User: The target is cobyrinic acid ac-diamide synthase from Cyanobacteriota.

Target sequence: MGYVIASVNMKGGVGKTTLTVNIATCLAKLHRKRVLVVDLDTQISATLSMISPAEFAKLRKEKMTLRQLVRQSIHPVDRRFAIQNIIQPHVCKVQGLDLLPGDIDLYDEYIVSETVHKQALQELNKEAGEKSFEQVWDEFEQNLVKNILAPIVNSYDYVILDCAPGYNLLTRSSLLASDYYLLPAKPEPLSLVGIQLLERRIERMRTKYQNTNSVNIQLLGIVFSMSGFLFMRRYYKQVIKRVSEDYSAAQIFATRVPNDVDIAKAIDNYRPVVVDSPGSNGAKAFMNLTKEFLQKLNTSTGMKEQTSKMSLVDLE

Starting binder: MDEEEKEKYKFRYTHAIRGLFKYAQKIKNSDPKESKKAFAYAKKLFLESKDKYDFSEEQIKEFESFLQ

Structure prediction before any mutation:
Amino acid sequence: MGYVIASVNMKGGVGKTTLTVNIATCLAKLHRKRVLVVDLDTQISATLSMISPAEFAKLRKEKMTLRQLVRQSIHPVDRRFAIQNIIQPHVCKVQGLDLLPGDIDLYDEYIVSETVHKQALQELNKEAGEKSFEQVWDEFEQNLVKNILAPIVNSYDYVILDCAPGYNLLTRSSLLASDYYLLPAKPEPLSLVGIQLLERRIERMRTKYQNTNSVNIQLLGIVFSMSGFLFMRRYYKQVIKRVSEDYSAAQIFATRVPNDVDIAKAIDNYRPVVVDSPGSNGAKAFMNLTKEFLQKLNTSTGMKEQTSKMSLVDLE
Amino acid sequence: MDEEEKEKYKFRYTHAIRGLFKYAQKIKNSDPKESKKAFAYAKKLFLESKDKYDFSEEQIKEFESFLQ
Repeated sequence: MGYVIASVNMKGGVGKTTLTVNIATCLAKLHRKRVLVVDLDTQISATLSMISPAEFAKLRKEKMTLRQLVRQSIHPVDRRFAIQNIIQPHVCKVQGLDLLPGDIDLYDEYIVSETVHKQALQELNKEAGEKSFEQVWDEFEQNLVKNILAPIVNSYDYVILDCAPGYNLLTRSSLLASDYYLLPAKPEPLSLVGIQLLERRIERMRTKYQNTNSVNIQLLGIVFSMSGFLFMRRYYKQVIKRVSEDYSAAQIFATRVPNDVDIAKAIDNYRPVVVDSPGSNGAKAFMNLTKEFLQKLNTSTGMKEQTSKMSLVDLE
Repeated sequence: MDEEEKEKYKFRYTHAIRGLFKYAQKIKNSDPKESKKAFAYAKKLFLESKDKYDFSEEQIKEFESFLQ
């Protein structure tokens, strides 16, 4: 019913968080969708684009951030929290726009490893040691974000994950929990290398899990930002030409993320530009990007259903 | 397996081997049956991984010292 969508960047400064927060806001405000933004980046940029530092500090003191959910998924805690009690409803005074706040510290790798050894010892005690060490870890990674979201995912039309740059445990677990991913990028040659790297990582993930029916993530689209230099317009055309060789028009957003001063001002006010300056060029661009998002999602859902039916019939 | 996947599992094996040996030693007297299981599993993980992942000479010496 609802969709989980990972927003992933190849490198910083591509407008990923601004794109994530403003598309989510448009979906809720203008399209009357129930939307959850999940901040999975320890920089907490999505959180601080939607609530003030004072509000965040209070939530962190009360253990009302994603950190609590990650920790209690790993080991026993004195107080277990329901995700519904951690989610901040109707943020930015937008009905249907909810936030699961991030934290500057989400997990301890040592504690994760200890959890996985305990699971692996349990497998050793079973008949014939059913799972290898790698399989125990792979299952943990596959289910971490999925299990955190499971109690509420059906309460939303869209759950949008703001992933950290890099290929860490939470980013991989987020991709494994997602139906689609969104790729913001700068229109320059280095960004093409980054796109190709991420695509190879996702394809390896699909191949690794193809027999378990646990990974069906699809590219929703590439969203290019605008260049700050006017003479770079020819590089945009060259990049688009090169990207069009590997991606269909359905996989490339026509609207670009603008370089608009009102976007920066909105961030300084801890609000989406769609709320802070709805008449600005930046806000209008995100309204158009959201229409494209919905169009691409509708087309992709139809293609995904047809591909699945053909694959089931045509499997040899 | 690519280099990223190898580095990921090398890190995971390293922490599991160290943690299990430490755990086995910690409970040796209080729960000797569980201690023996943890030790046996740590040894199994070391042996299955030592030629599959690029552990340093120092890491291998460390792991072998636990088998003493």

Model: All structures and binding effects here are predictions, not measurements, and may be mistaken.

User: Binder Tyr13 rests against target Phe133 and Glu134, hydrogen bonding to the latter, while binder Ala38 grazes target Leu121. Is Tyr13Met with Ala38Thr harmful or helpful to the complex?

Model: Very harmful, by prediction. No reliable pose emerges, though losing the tyrosine's ring and hydroxyl may contribute. The starting binder remains the template, the best design so far, on which each variant is built.

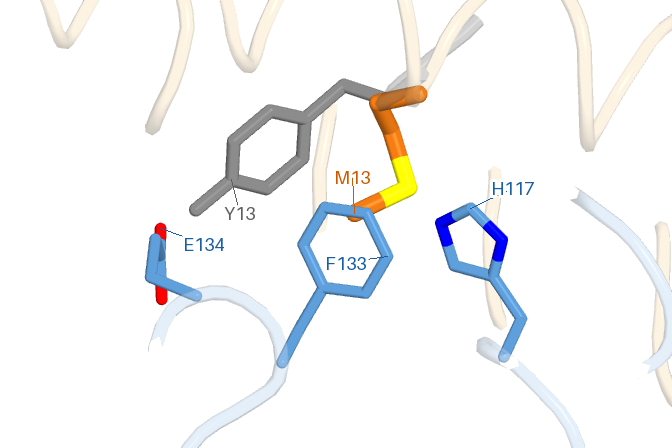
Tyr13Met near target Phe133 and Glu134, with the old side chain gray, the new one orange and target residues blue. The close-ups each come from a single predicted structure, whose polar contacts are dashed; the text follows the consensus of the predictions, so the two can differ.

User: Binder Arg12 touches target Phe133 and Trp137 and pairs with Glu141, near the like-charged Arg172. Is binding lower or higher after Arg12Tyr with neighboring Tyr13Asn?

Model: Predicted binding is lower. The placement is uncertain, but removing Tyr13 is again a possible cause.

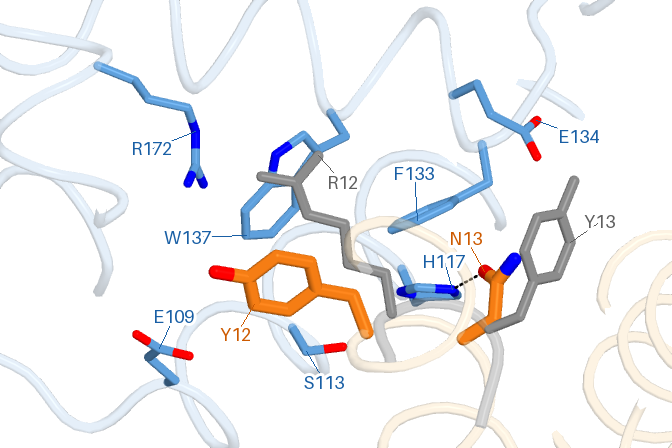
Arg12Tyr and Tyr13Asn near target Phe133, Glu134 and Trp137.

User: Binder Glu5 forms a salt bridge with target Lys208, and binder Leu45 meets target Phe133. How does Glu5Asp with Leu45Val stack up against the template?

Model: Far behind it in the predictions, with no dependable pose. Both side chains shorten and may no longer reach their partners.

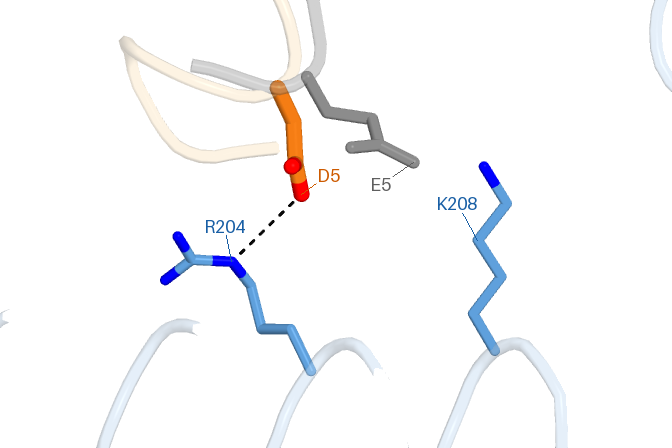
Glu5Asp near target Arg204 and Lys208.

User: Binder Ala16 sits against target His117 and Phe133, and binder Tyr41 covers target Ala120, Leu121 and Leu124. True or false: Ala16Leu with Tyr41Ile strengthens binding.

Model: False; predicted binding gets much weaker. The geometry is unresolved, but leucine may crowd a tight spot while isoleucine loses the ring's broad surface.

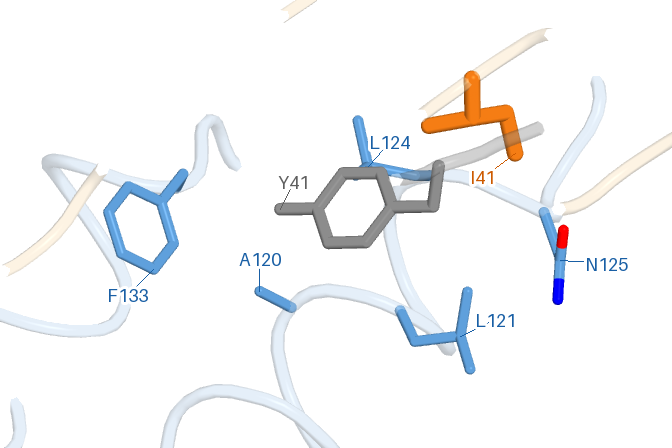
Tyr41Ile near target Ala120, Leu121 and Leu124.

User: Binder Lys8 pairs with target Glu141, close to the positive Arg172 and Lys208. Does Lys8Arg with Ala16Leu strengthen or weaken the complex?

Model: It greatly weakens the modelled complex, leaving no trustworthy pose. The recurring Ala16Leu is a suspect, although neither variant isolates it.

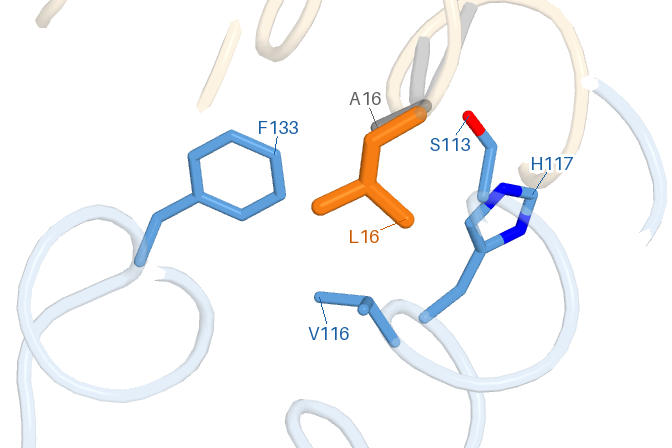
Ala16Leu, laid onto the template's pose, near target His117 and Phe133.

User: Binder Arg12 still lies against target Phe133 and Trp137, while binder Ala24 has no lasting contact. Is Arg12Ile with Ala24Ser harmful or helpful?

Model: Very helpful, by prediction, and this variant becomes the template. In a shifted pose, Ile12 nestles against target Val116, Phe133 and Trp137, while Ser24 stays unengaged. Binder Tyr9 gains packing against target Asp138, and binder Tyr41 leaves target Leu121. Isoleucine plausibly suits the hydrophobic patch and avoids repulsion from target Arg172, outweighing the lost salt bridge, but Ser24 could also contribute.

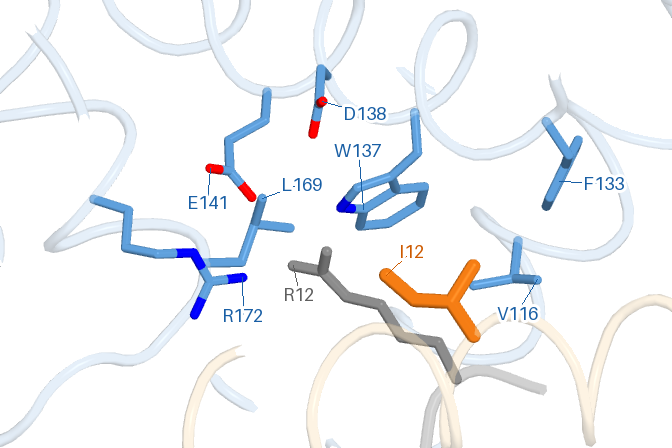
Arg12Ile near target Val116, Phe133, Trp137 and Arg172.

User: Binder Glu4 forms a salt bridge with target Arg201, and binder Leu20 now touches target Ala120. Is binding lower or higher after Glu4Phe with Leu20Val?

Model: Lower, as computed. Phe4 lies against target Leu197 and Arg201, Val20 meets target Val116, and binder Lys37 reaches target Leu124. This packing apparently fails to repay the lost charge pair and leucine contact.

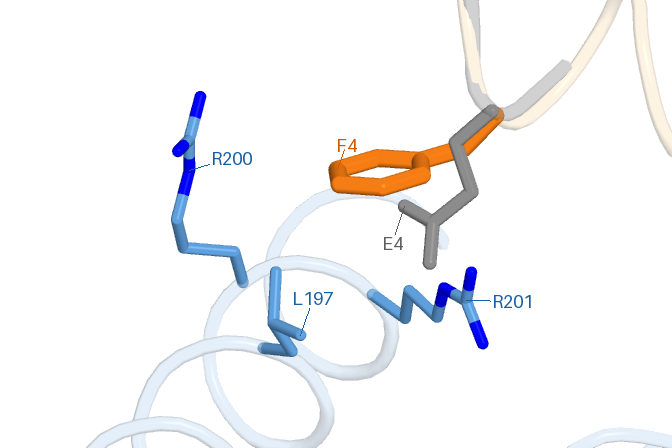
Glu4Phe near target Leu197 and Arg201, with the old binder laid onto the new pose.

User: Binder Glu48 touches target Ser132 and hydrogen bonds to the backbone of Phe133. How does Glu48Phe, with Glu4Ile at that same salt bridge, compare with the template?

Model: Far behind on predicted binding. Ile4 keeps only packing with target Arg201, and Phe48 just brushes target Glu134. Neither side chain can reproduce glutamate's polar interactions, which probably matters.

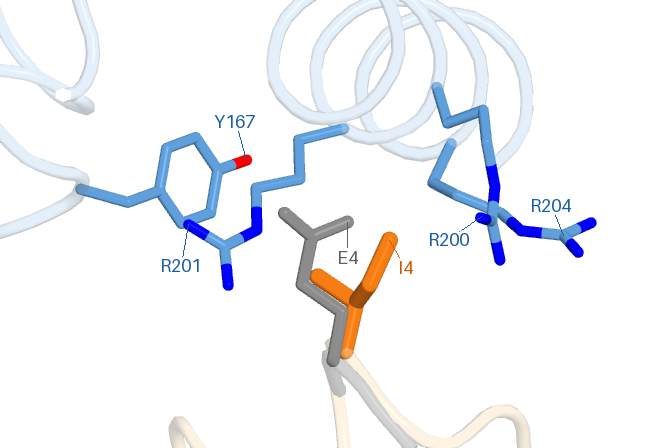
Glu4Ile near target Arg200, Arg201 and Arg204, with the old binder laid onto the new pose.

User: Binder Tyr9 contacts target Glu134 and hydrogen bonds to Asp138 and Lys208, while binder Leu20 meets target Ala120. True or false: Tyr9Lys with Leu20Thr strengthens binding.

Model: False; binding is expected to be much weaker. With no credible pose, I can only infer that tyrosine's bridging hydroxyl or leucine's nonpolar bulk is missed.

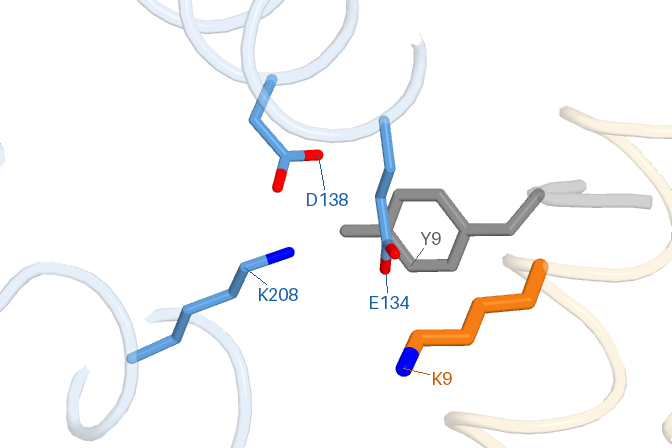
Tyr9Lys near target Glu134, Asp138 and Lys208.

User: Does Glu4Asp with Leu45Glu, changing the binder's contacts with target Arg201 and Phe133 respectively, strengthen or weaken the complex?

Model: It sharply weakens the predicted complex. Asp4 pairs with target Arg200 and Arg201, and Glu45 touches target Phe133 and hydrogen bonds to its backbone. The pose moves: binder Tyr41 gains target Leu121 and Phe133, but binder Tyr9 and Ile12 lose packing against target Asp138 and Phe133, respectively. That loss, or placing a charge beside an aromatic ring, may outweigh the new bonds.

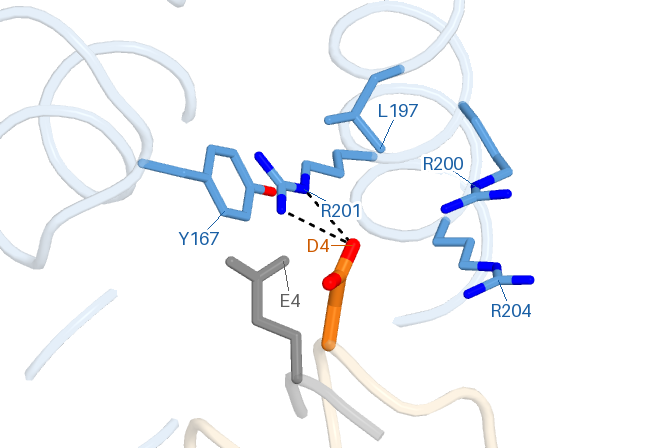
Glu4Asp near target Arg200 and Arg201.

User: Binder Met1 has no stable contact, and binder Lys8 pairs with target Glu141 while leaning on Arg172. Is binding lower or higher after Met1His with Lys8Arg?

Model: Predicted binding is higher, and both replacements join the template. His1 skims target Arg204, while Arg8 keeps lysine's partners, so the contacts do not clearly explain the gain. Tolerance of Arg8 here casts further suspicion on Ala16Leu in their earlier pairing.

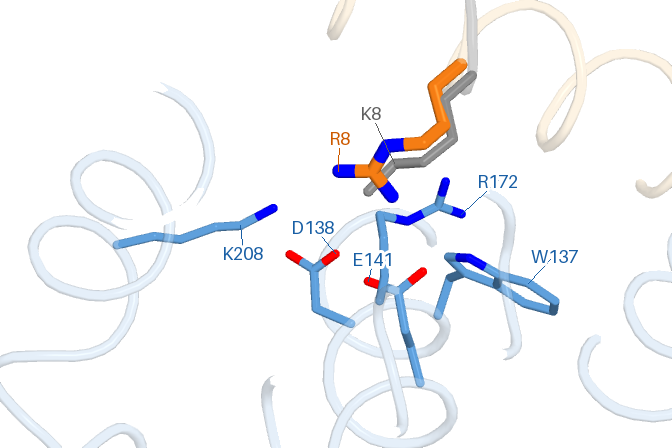
Lys8Arg near target Glu141, Arg172 and Lys208.

User: Binder Arg8 pairs with target Glu141, and binder His15 rests on target Ser113 and Val116. How does Arg8Glu with His15Asn stack up?

Model: Far behind the template, by prediction. Glu8 pairs with target Arg172 instead, and Asn15 keeps histidine's contacts while hydrogen bonding to target Ser113. However, binder Tyr13 and Glu48 lose their hydrogen bonds to the target backbone, and Glu48 leaves target Ser132. The local gains may come at the expense of these anchors.

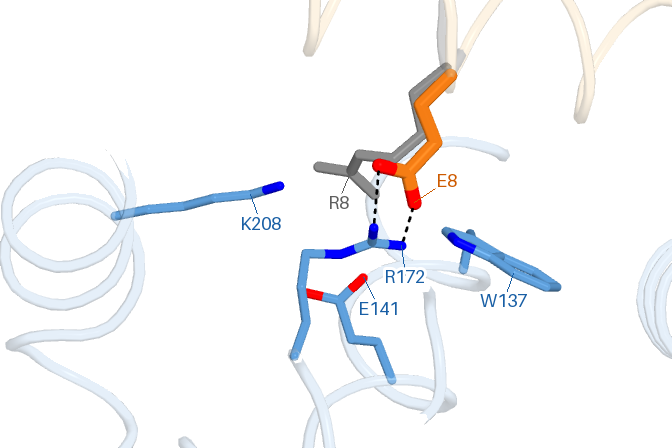
Arg8Glu near target Glu141 and Arg172.

User: Binder Leu45 and Glu48 hold target Phe133, through packing and a backbone hydrogen bond respectively. True or false: Leu45Trp with Glu48Ile strengthens binding.

Model: False; computed binding falls steeply, and the binder cannot be placed reliably. Tryptophan may be too bulky, and isoleucine's side chain cannot hydrogen bond.

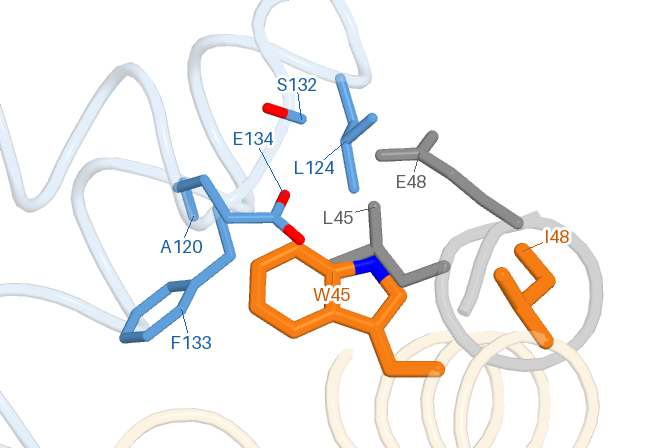
Leu45Trp and Glu48Ile near target Ser132, Phe133 and Glu134.

User: Binder Leu20 and Ala38 now both touch target Leu124, with Leu20 also on target Ala120. Does Leu20Phe with Ala38Val strengthen or weaken the complex?

Model: It is predicted to weaken it greatly. No clear pose results, but enlarging both residues may overfill the space around target Leu124.

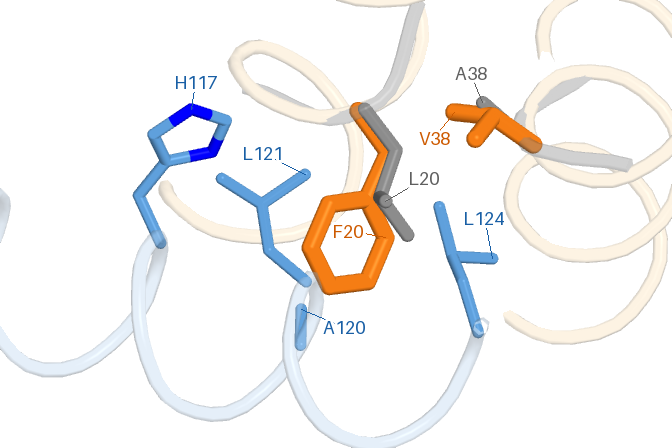
Leu20Phe and Ala38Val, laid onto the template's pose, near target Ala120 and Leu124.

User: Binder Leu20 and Tyr41 share target Ala120 and Leu124, and Tyr41 also meets target Glu123. Is Leu20Gln with Tyr41Trp harmful or helpful?

Model: Very harmful, as modelled. The binder shifts, and neither new residue holds a contact. Binder Phe11 and Ile12 lose target Val112 and Val116, respectively, and binder Tyr13's hydrogen bond moves from target Glu134's backbone to its side chain. Added polarity and a larger ring probably fit this nonpolar patch poorly.

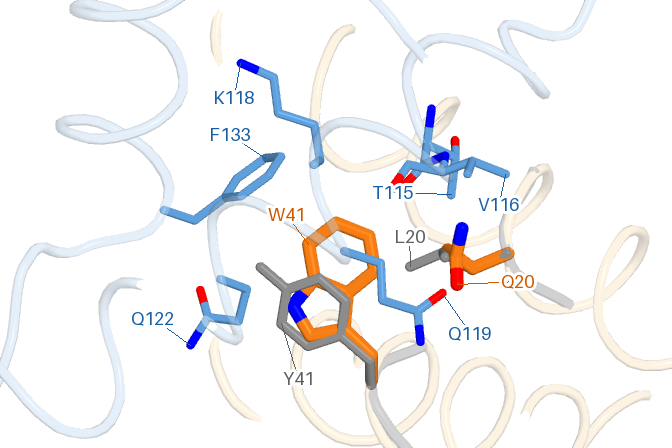
Tyr41Trp and Leu20Gln with target Val116, Gln119 and Phe133, the old binder laid onto the new pose.

User: Binder Ala38 touches target Leu124, and binder Glu48 reaches target Ser132 and Phe133. Is binding lower or higher after Ala38Thr with Glu48Asp?

Model: Much lower, by prediction. Thr38 only grazes target Leu121, and Asp48 finds no steady partner. The pose shifts, with the same changes at binder Phe11, Ile12 and Tyr13 as in the previous variant. Aspartate may be too short to reach the backbone, and threonine too large for alanine's place.

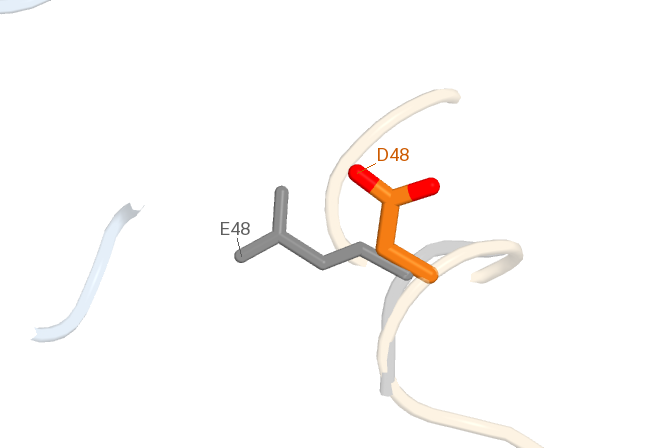
Glu48Asp, with the old binder laid onto the new pose and no target residue close enough to draw.

User: Binder Tyr23 lies against target Leu121, and binder Leu20 against target Ala120 and Leu124. How does Leu20Tyr with Tyr23Gly compare with the template?

Model: Far behind it in predicted binding. Gly23 loses contact, while Tyr20 meets target Glu114, His117 and Lys118, hydrogen bonding to His117 and the Glu114 backbone. Binder His15 gains target Tyr110 and binder Tyr41 gains target His117, but the changes at binder Phe11, Ile12 and Tyr13 recur. The new contacts seem a poor trade for the displaced central packing.

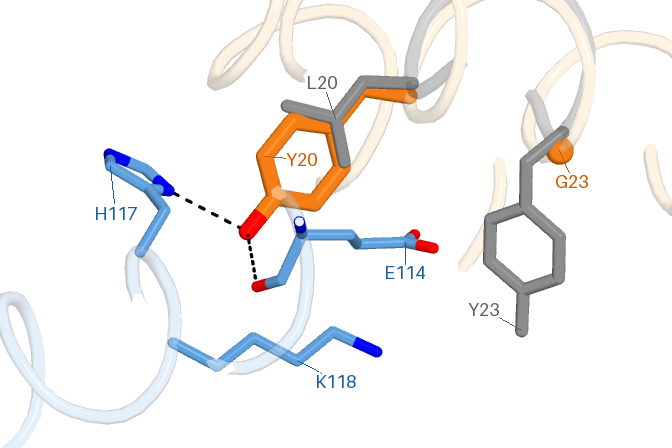
Leu20Tyr and Tyr23Gly with target Glu114, His117 and Lys118, the old binder laid onto the new pose.

User: Which design is best overall?

Model: The template carrying Met1His, Lys8Arg, Arg12Ile and Ala24Ser, predicted to bind far better than the start and with a confidently modelled interface.

Its sequence: HDEEEKERYKFIYTHAIRGLFKYSQKIKNSDPKESKKAFAYAKKLFLESKDKYDFSEEQIKEFESFLQ

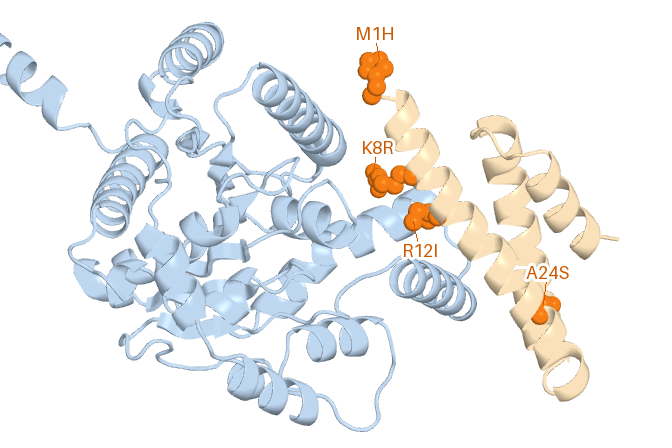
The whole final complex, target pale blue and binder pale orange, with side chains that differ from the start as orange spheres.

User: What does this target want from a binder?

Model: The predictions favor a snug hydrophobic center: binder Ile12 against target Val116, Phe133 and Trp137, with binder Tyr13, Ala16 and Leu45 also around Phe133. Alongside, binder Leu20, Tyr23, Ala38 and Tyr41 cover the target helix from Ala120 to Leu124.

Around that center, they favor polar side chains with sufficient reach: binder Glu4 for target Arg201, Arg8 for target Glu141, Tyr9 for target Asp138 and Lys208, and Tyr13 and Glu48 for the target backbone.

Because replacements come in pairs, individual preferences remain inferences. Still, the predictions argue against enlarging binder Ala16 or Ala38, putting charge at positions 12 or 45, replacing Leu20 or the interface tyrosines, and shortening the contacting glutamates or making them nonpolar.